How does a small helical protein hold on to a surface where greasy side chains lie among charged ones and exposed backbone? That is the problem posed by this site on the cyclic-di-GMP-binding biofilm dispersal mediator protein from Alphaproteobacteria. Covering nonpolar surface is generally favorable, but any polar group that loses its water along the way needs a new partner.

The target sequence, which may be one domain of the protein, is: MTWFVTGASSGLGLEMVRLLVARGAVVRATGRRAPDQLPADFPDCPYLPCDLSDPRAVAELADWATGQGRVQAAVLNAGAGYFRPLARETPEDIARVLAINLEANITLAHRLRPALAGGRLGLVGSVAQKGAAGMPVYAASKAALDGFGRALAEEWRGAVTVRVLHPGPVATGMATRAGRTPDFADRLFLPPRRTAAALLHALEARRGADRQTVSFLRVGLHRLGGRTV

The starting binder, with 90 residues and three helices, is: SNPYLDMVKDLLKPLEAQEKAENKDGSVSKQRKKDMAELVKYLRKYVKLVKDFLEYKKDPKKNAKKIDKVQDKINKVLDVLDLAWLRVQQ

The predicted pose of the binder on its target:
């Protein structure tokens, strides 16, 4: 089973590639980091660095991703997040977030379609898509991706399984990078590896909603037999 | 008695203590205090609703309507919690 994964040089994307390669999947991975900046234990799979804010780079990436034929599953996970109030955004950052989080994903879905026949497309959003205070540009980009993915799921039904997957907060060391001490709230974040496993399961499941939310509490509720949306 | 519910309760208590400490701390922003209060408030609501869900699940045929209703409420609360956690994470 041949996979294409974006945002694979760190975070959720890296963990998804690790899980896929470990189970013997053929993976083509992309991320913003140069190959020499990848972790020493990066999985043994083809990797192409790509600036998703550059439309020419996105076109070249799509050609590379499909150059070996069929792509049986694609996970469009790359994203840029500027967690700022609107007054603190810049025009350049606004454009970059929209290009990476929305336009690149639309372009990749469009260009990958012939190779995806009978396969699966996962679009990784965020729970911020419901309108997260303090990050209106990021939230807007993820809300737009949600609308695109749900419309595409309907359009491609029977030909390509499309699922929009909204992770909640992930344990990333963000408090430390922001210069504050981690607190008990940080302990409720789902680890990146467990989030990645849940996203892959949600994409691969024979039955599933066109849009799903994956978070710490929802994983536990599902294990109790509760429905999650 | 349910391990999941107990785990959520065990996480709620330190969060309540953290909220109280931050409320007394003049260096903590007004927005952060508001976000913490919302997180704690809705996590309490979640605990209560999950308790109701588990009670109803003891007789799922008898309580089918109540199970559907409480799950709808749980999902609404989870939506608020997801956003509250994102804001507190910042």
């Amino acid at each position: 089973m041949t996979w294409f994964v974006t945002g694979a040089s760190s975070g959720l994307g890296l963990e998804m590639v690790r899980l896929l390669v470990a189970r013997g999947a053929v993976v083509r991975a992309t991320g913003r980091r140069a190959p020499d900046q990848l972790p020493a234990d990066f999985p043994d799979c083809p990797y192409l660095p790509c600036d998703l804010s550059d439309p020419r780079a996105v076109a070249e990436l799509a050609d590379w991703a499909t150059g070996q034929g069929r792509v049986q599953a694609a996970v469009l996970n790359a994203g840029a997040g500027y967690f700022r109030p609107l007054a603190r955004e810049t025009p350049e950052d606004i454009a970059r977030v929209l290009a990476i989080n929305l336009e690149a994903n639309i372009t990749l879905a469009h260009r990958l379609r012939p190779a995806l026949a009978g396969g699966r497309l996962g679009l990784v959003g965020s729970v911020a898509q419901k309108g997260a205070a303090g990050m209106p540009v990021y939230a807007a980009s993820k809300a737009a991706l949600d609308g695109f993915g749900r419309a595409l799921a309907e359009e491609w039904r029977g030909a390509v399984t499309v699922r929009v997957l909204h992770p909640g907060p992930v344990a990333t060391g963000m408090a430390t990078r922001a210069g504050r001490t981690p607190d008990f709230a940080d302990r409720l974040f789902l680890p990146p590896r467990r989030t990645a496993a849940a996203l892959l399961h949600a994409l691969e499941a024979r039955r599933g909603a066109d849009r799903q939310t994956v978070s710490f509490l929802r994983v536990g509720l599902h294990r109790l037999g509760g429905r999650t949306v | 008695s349910n391990p999941y519910l107990d785990m959520v309760k065990d996480l709620l208590k330190p969060l309540e203590a953290q909220e109280k400490a931050e409320n007394k701390d003049g260096s903590v922003s007004k927005q952060r205090k508001k976000d913490m209060a919302e997180l704690v408030k809705y996590l309490r609501k979640y605990v209560k609703l999950v308790k109701d869900f588990l009670e109803y699940k003891k007789d799922p045929k008898k309580n089918a309507k109540k199970i559907d209703k409480v799950q709808d409420k749980i999902n609404k609360v989870l939506d608020v919690l997801d956003l509250a956690w994102l804001r507190v994470q910042q």

All structures and binding effects described here are predicted by computer, and none has been measured. Each mutant is made from the best design so far, called the parent, and compared with it.

What happens when the binder takes Y to I at position 4, in helix 1, together with F to K at position 53, in helix 2? The mutant scores far below the parent, and both edits are dropped. In the parent, Y4 hydrogen-bonds to the backbone of target L217 and lies against G220 and L224, while binder F53 covers target G226. The mutant cannot be placed reliably on the target, so its contacts are unknown. Flat rings fit well over glycines, and their loss is a plausible cause, but neither edit can be blamed alone.

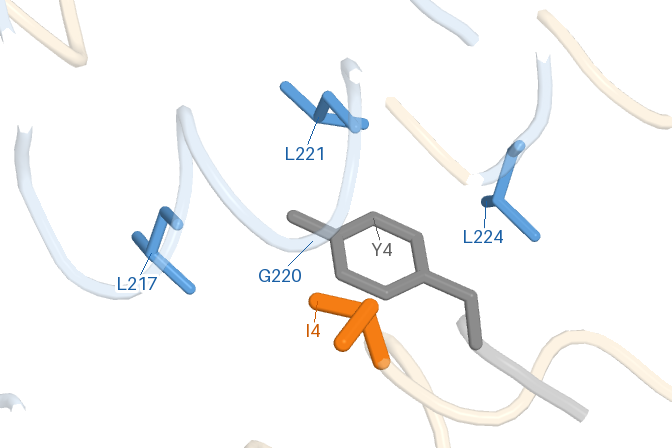
Y to I at position 4 is shown beside target L217, G220, L221 and L224, with the old side chain gray, the new one orange and target residues blue. These views use one predicted model apiece and draw its polar contacts as dashes; only those that persist from model to model count as bonds in the text.

How does the binder respond to M to G at position 7, in helix 1, plus W to D at position 85, in helix 3? Predicted binding is about the same, so the parent stays. G7 gives up the methionine's contact with target F216. D85 still meets target P169, L188 and F189 but no longer reaches L217. Meanwhile, binder Q18 picks up target D183 and the backbone of F184, and binder L39 meets target L188, which may offset the losses.

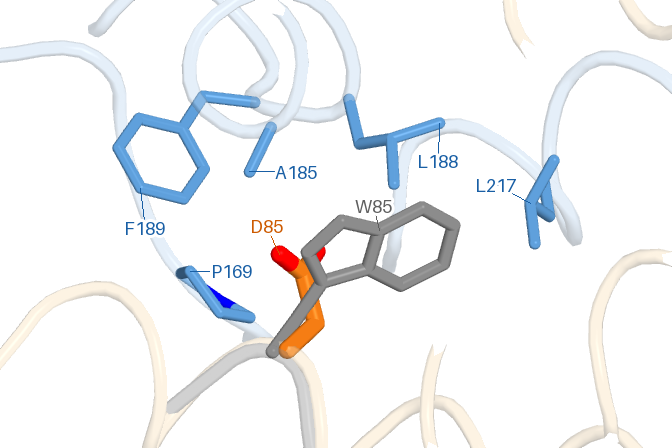
W to D at position 85 appears with target P169, A185, L188, F189 and L217.

What about W to I at position 85 with R to Y at position 87, both in helix 3? This mutant outperforms the parent in silico and replaces it. I85 keeps the nonpolar contact with target P169, L188 and F189, though not L217. Where R87 simply rested on target A133, Y87 covers A132 and A133 and hydrogen-bonds to the A133 backbone. Alanines leave room for a ring to approach the main chain, which may favor tyrosine, although this pair of edits cannot show how the credit divides.

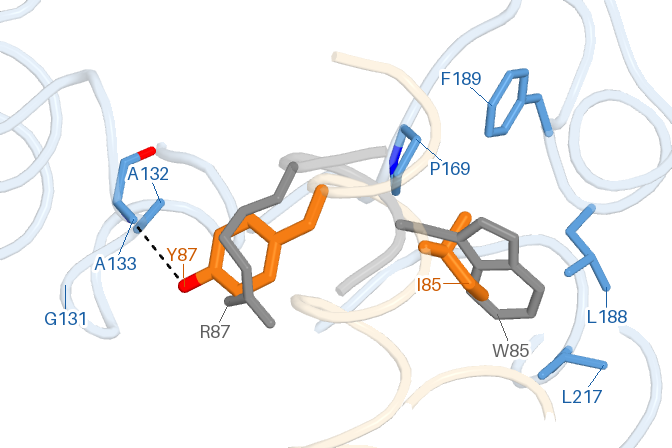
W to I at position 85 and R to Y at position 87 are drawn with target A132, A133, P169, L188 and F189.

What does Y to V at position 87 do by itself? It is predicted to diminish binding, and Y87 is kept. Valine only grazes target A133, losing the contact with A132 and the backbone hydrogen bond. This suggests that the tyrosine's reach and bonding are useful here, and that a short nonpolar side chain cannot stand in for it.

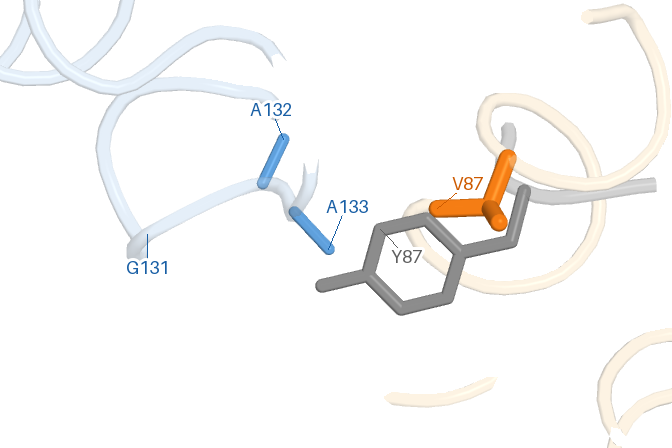
Y to V at position 87 is shown near target G131, A132 and A133.

Does Q to H at position 89, at the end of helix 3, change the ranking? The mutant scores about level with the parent and is set aside. Q89 hydrogen-bonds to the backbone of target V170 and touches F189. H89 keeps F189, adds A185 and bonds to D186 instead, apparently exchanging one polar partner for another of similar worth.

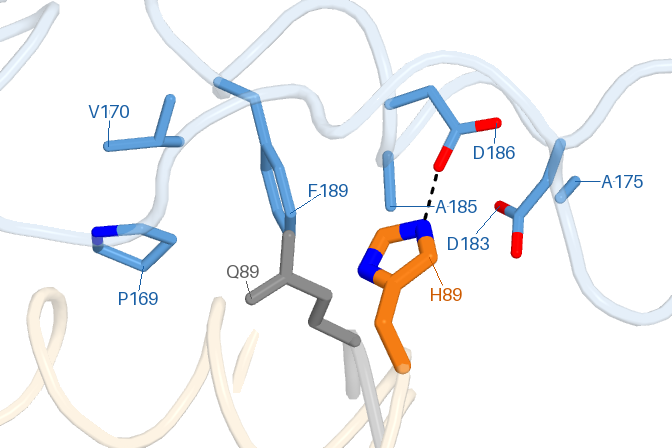
Q to H at position 89 appears among target V170, A185, D186 and F189.

How much does L to I at position 11, in helix 1, matter? The edit is predicted to boost binding and is carried forward. L11 touches target R187 and F216, and I11 adds L188. Elsewhere, binder L43 meets target L217, binder Y46 bonds to that residue's backbone, and binder I74 reaches target L221. Since the side chains are isomers, the gain probably comes from shape, with the relocated branch letting the helices settle differently.

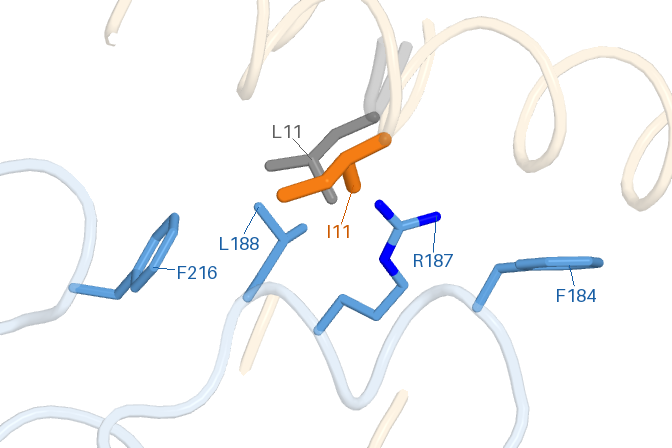
L to I at position 11 is drawn with target F184, R187, L188 and F216.

What follows from Q to M at position 89? There is no clear change in silico, and the parent keeps Q89. Methionine forfeits the hydrogen bond to target V170 but lies against P169 as well as F189. Added nonpolar contact may repay the lost bond, and as with histidine, the position seems to have more than one workable arrangement.

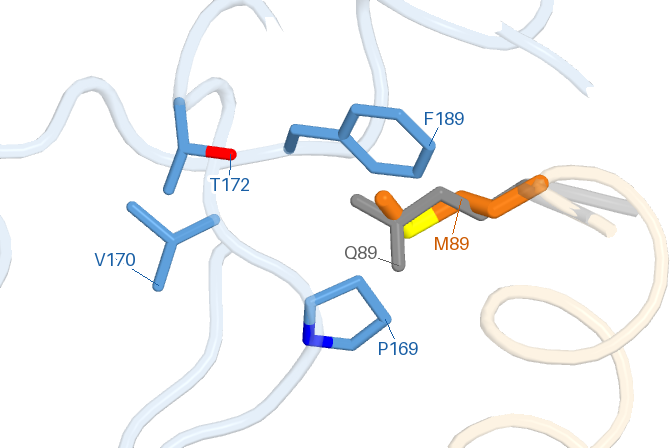
Q to M at position 89 is shown with target P169, V170, T172 and F189.

How do Q to E at position 71 and L to M at position 86 fare together in helix 3? They leave predicted binding much as it was, and neither is kept. E71 retains the hydrogen bond to the backbone of target R227 and adds a salt bridge to its side chain. M86 touches only target M135, whereas L86 also reaches target F83, A128 and P169. A gain in charge pairing may cancel a loss of packing, or both effects may be small.

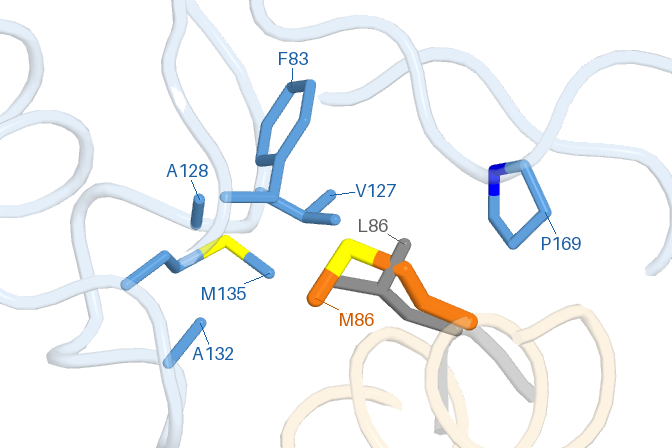
L to M at position 86 appears with target F83, A128, M135 and P169.

Where does I to L at position 74, in helix 3, place the design? It roughly ties with the parent, which stays. Either isomer rests against target L221, so this contact appears indifferent to where the side chain branches.

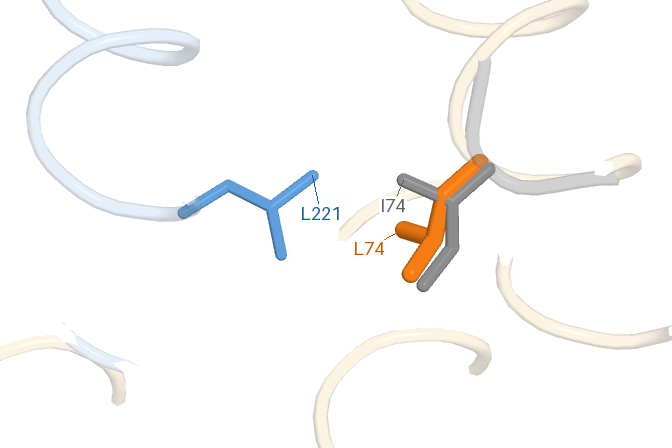
I to L at position 74 is shown next to target L221.

What comes of Q to W at position 90, the binder's C-terminal residue? The mutant performs about like the parent in silico and is not adopted. Q90 touches target F83, and the indole extends to target Y82 and M135, but binder L86 loses its own contact with F83. That trade, or the mobility of a chain end, may explain why the larger ring brings no gain.

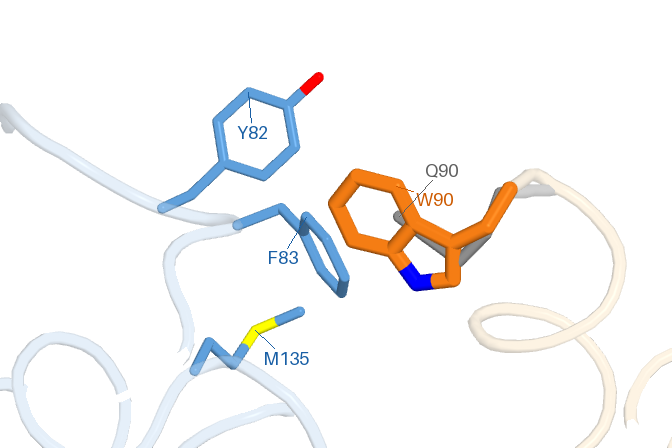
Q to W at position 90 is drawn beside target Y82, F83 and M135.

What is the effect of D to S at position 82, in helix 3? It is predicted to diminish binding sharply, so D82 remains. The aspartate sits against target V127 and forms salt bridges with K130 and R218. Serine preserves the V127 contact but has no charge to offer the basic residues, which is the likeliest reason for the fall. Binder V8 and L43 also lose touch with target L217.

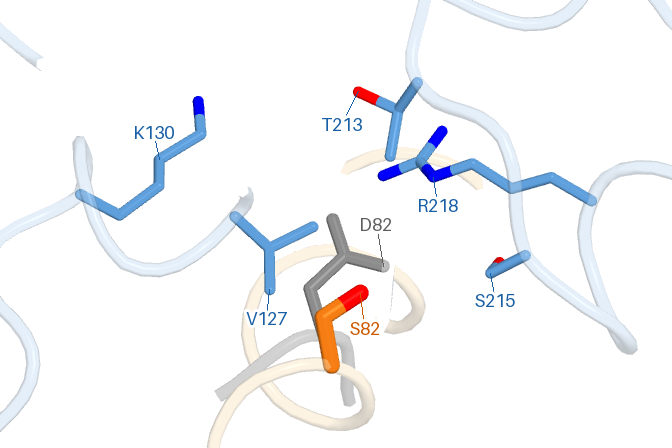
D to S at position 82 appears with target V127, K130, S215 and R218.

How does L to F at position 15, in helix 1, compare? This mutant underperforms in silico, and the edit is dropped. F15 keeps the leucine's contacts with target F184 and A185 and adds L188. However, binder R32 loses its salt bridge to target D183, and binder V8 and L43 leave target L217. The ring may make room for itself by shifting the rest of the interface.

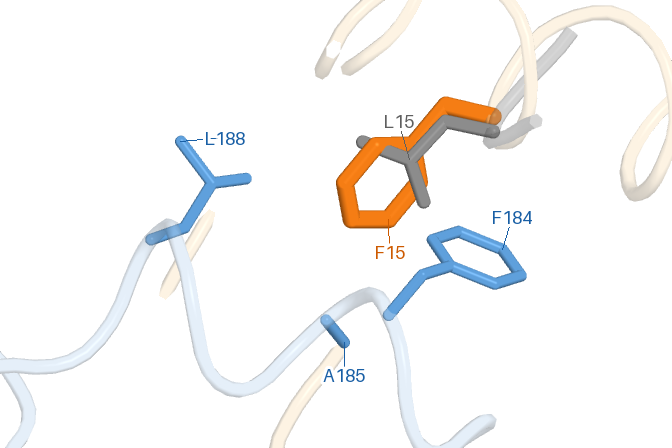
L to F at position 15 is shown against target F184, A185 and L188.

And what of L to W at position 15, combined with I to V at position 85? The pair scores far below the parent and is discarded. W15 touches target A185 and L188 but loses F184, while V85 keeps the same partners as I85. The salt bridge from binder R32 to target D183 disappears again, as does the bond from binder Y46 to the backbone of target L217. Excess bulk at position 15 would fit the phenylalanine result, though the smaller valine may contribute.

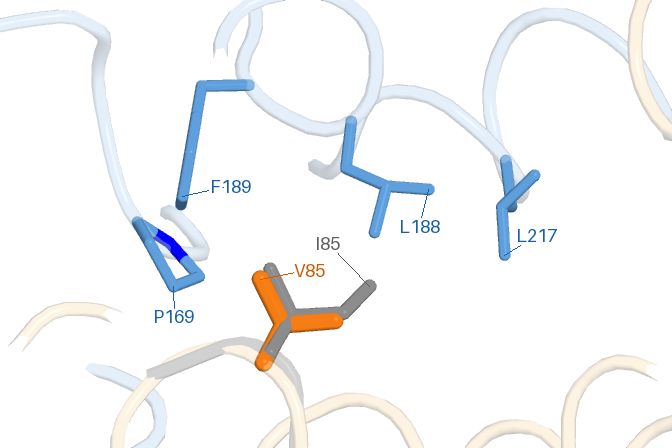
I to V at position 85 is drawn with target P169, L188, F189 and L217.

What results from V to Q at position 88, near the end of helix 3? The mutant scores above the parent and takes its place. V88 only brushes target A185, whereas Q88 settles against it and uses its own backbone to hydrogen-bond with target R177. Because that bond comes from the main chain, the benefit may be partly indirect: glutamine favors a helix more than valine does and could position this turn better.

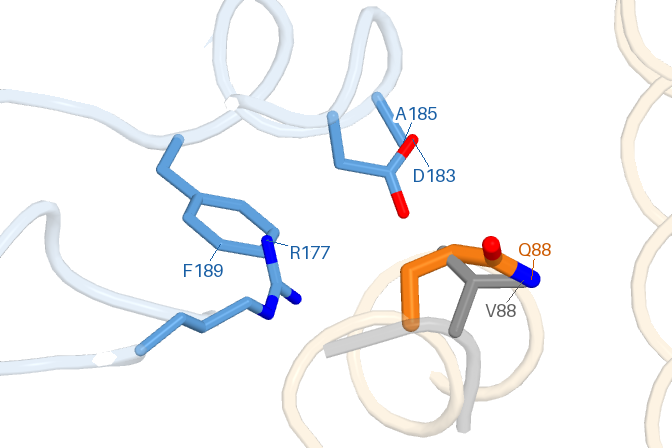
V to Q at position 88 appears near target R177, D183, A185 and F189.

Does K to L at position 57, in helix 2, make a difference? Computed binding hardly moves, and K57 stays. The lysine skims target L224 and G225, and leucine skims only L224. This position probably lies too far out on the rim for a nonpolar side chain to bury much surface.

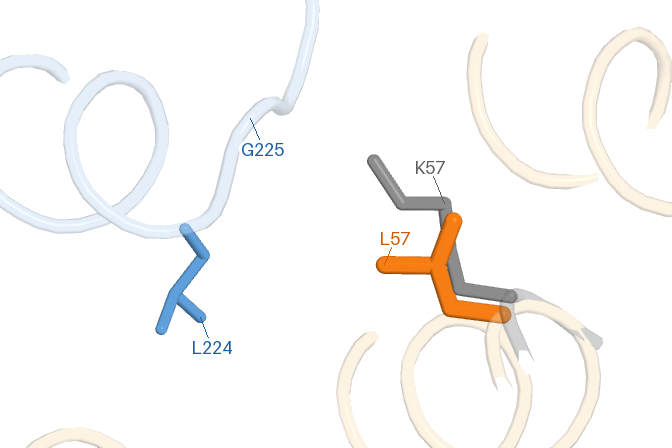
K to L at position 57 is shown with target L224 and G225.

How does the design take I to R at position 11? The edit is predicted to diminish binding, so I11 is retained. Arginine still touches target R187 and L188 and adds a hydrogen bond to the R187 backbone, but it loses F216, which both leucine and isoleucine reach. That loss, along with placing a positive charge beside a target arginine, probably outweighs the new bond.

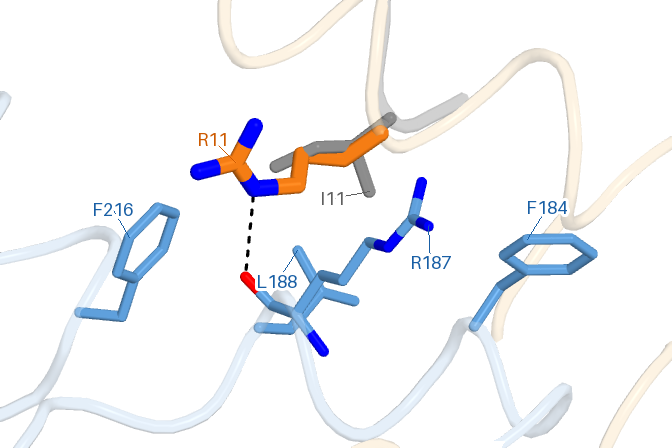
I to R at position 11 is drawn among target F184, R187, L188 and F216.

What happens with N to G at position 75 and L to I at position 81, both in helix 3? The mutant underperforms by a wide margin in silico, and the parent stands. N75 hydrogen-bonds to the backbone of target R227, while G75 makes only glancing contact with R218. I81 touches target L217 just as L81 does, but binder D82 loses its salt bridge to target K130, and binder Y46 its bond to the L217 backbone. Glycine may loosen the helix and the branched isoleucine may alter its packing, but their effects cannot be separated.

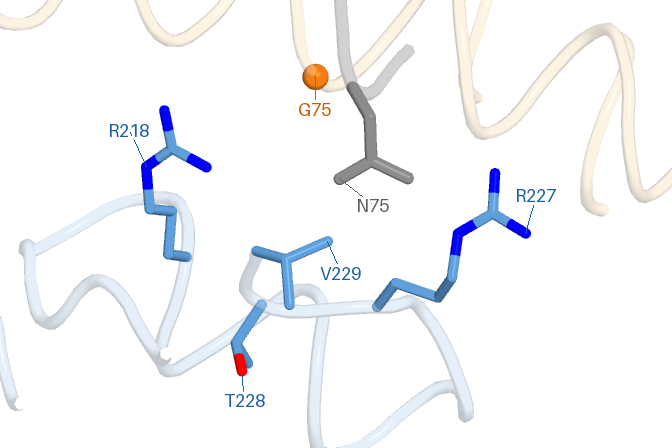
N to G at position 75 appears with target R218, R227, T228 and V229.

Where does D to Q at position 82 rank? It scores far below the parent and is not carried forward. Glutamine maintains the contact with target V127 and gains a hydrogen bond to S215, yet the salt bridges to K130 and R218 are gone. Since a short neutral residue and a longer one both fare poorly, negative charge appears to be what this position supplies.

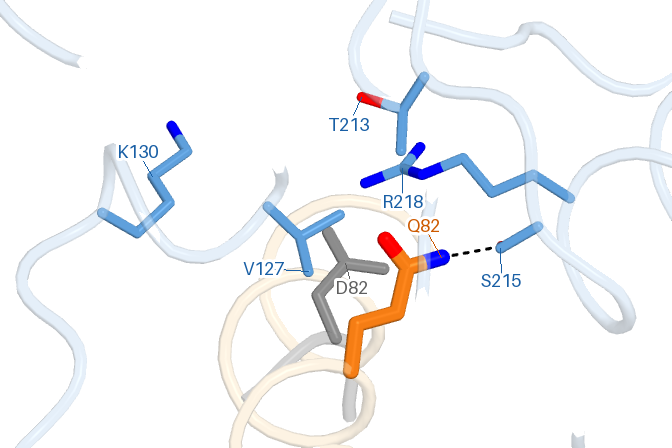
D to Q at position 82 is shown beside target V127, K130, S215 and R218.

The best design overall carries L to I at position 11, W to I at position 85, R to Y at position 87 and V to Q at position 88. It scores far above the start, and its interface is modelled with confidence.

Its sequence is: SNPYLDMVKDILKPLEAQEKAENKDGSVSKQRKKDMAELVKYLRKYVKLVKDFLEYKKDPKKNAKKIDKVQDKINKVLDVLDLAILYQQQ

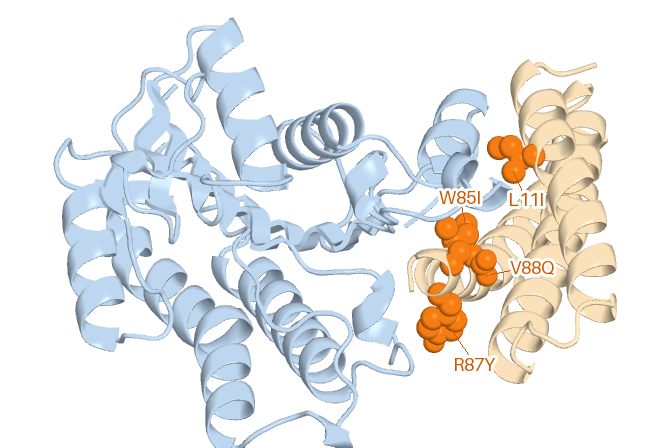
The whole final complex is shown with the target pale blue, the binder pale orange and the side chains that differ from the start as orange spheres.

What, then, does this target want from a binder? The predictions favor an aspartate at position 82, facing target K130 and R218, with well-fitted nonpolar side chains across the neighboring surface. These include isoleucine at 11 against target L188 and F216, and leucine at 15 against target F184 and A185. Isoleucine at 85 suits target P169, L188 and F189, although its contribution is never isolated. Tyrosine at 87 is favored for covering target A132 and A133 and bonding to the backbone there, as is glutamine at 88 near target R177 and A185. Binder Y4, F53, N75 and L81 are prudent to keep, on the evidence of paired edits only.

The predictions argue against neutralizing position 82, putting a large aromatic at 15, placing a positive charge at 11 or shortening 87 to valine. Positions 57, 74, 89 and 90 tolerate the alternatives tried without rewarding them. Throughout, an added contact is expected to help only if it is worth more than the contacts it displaces.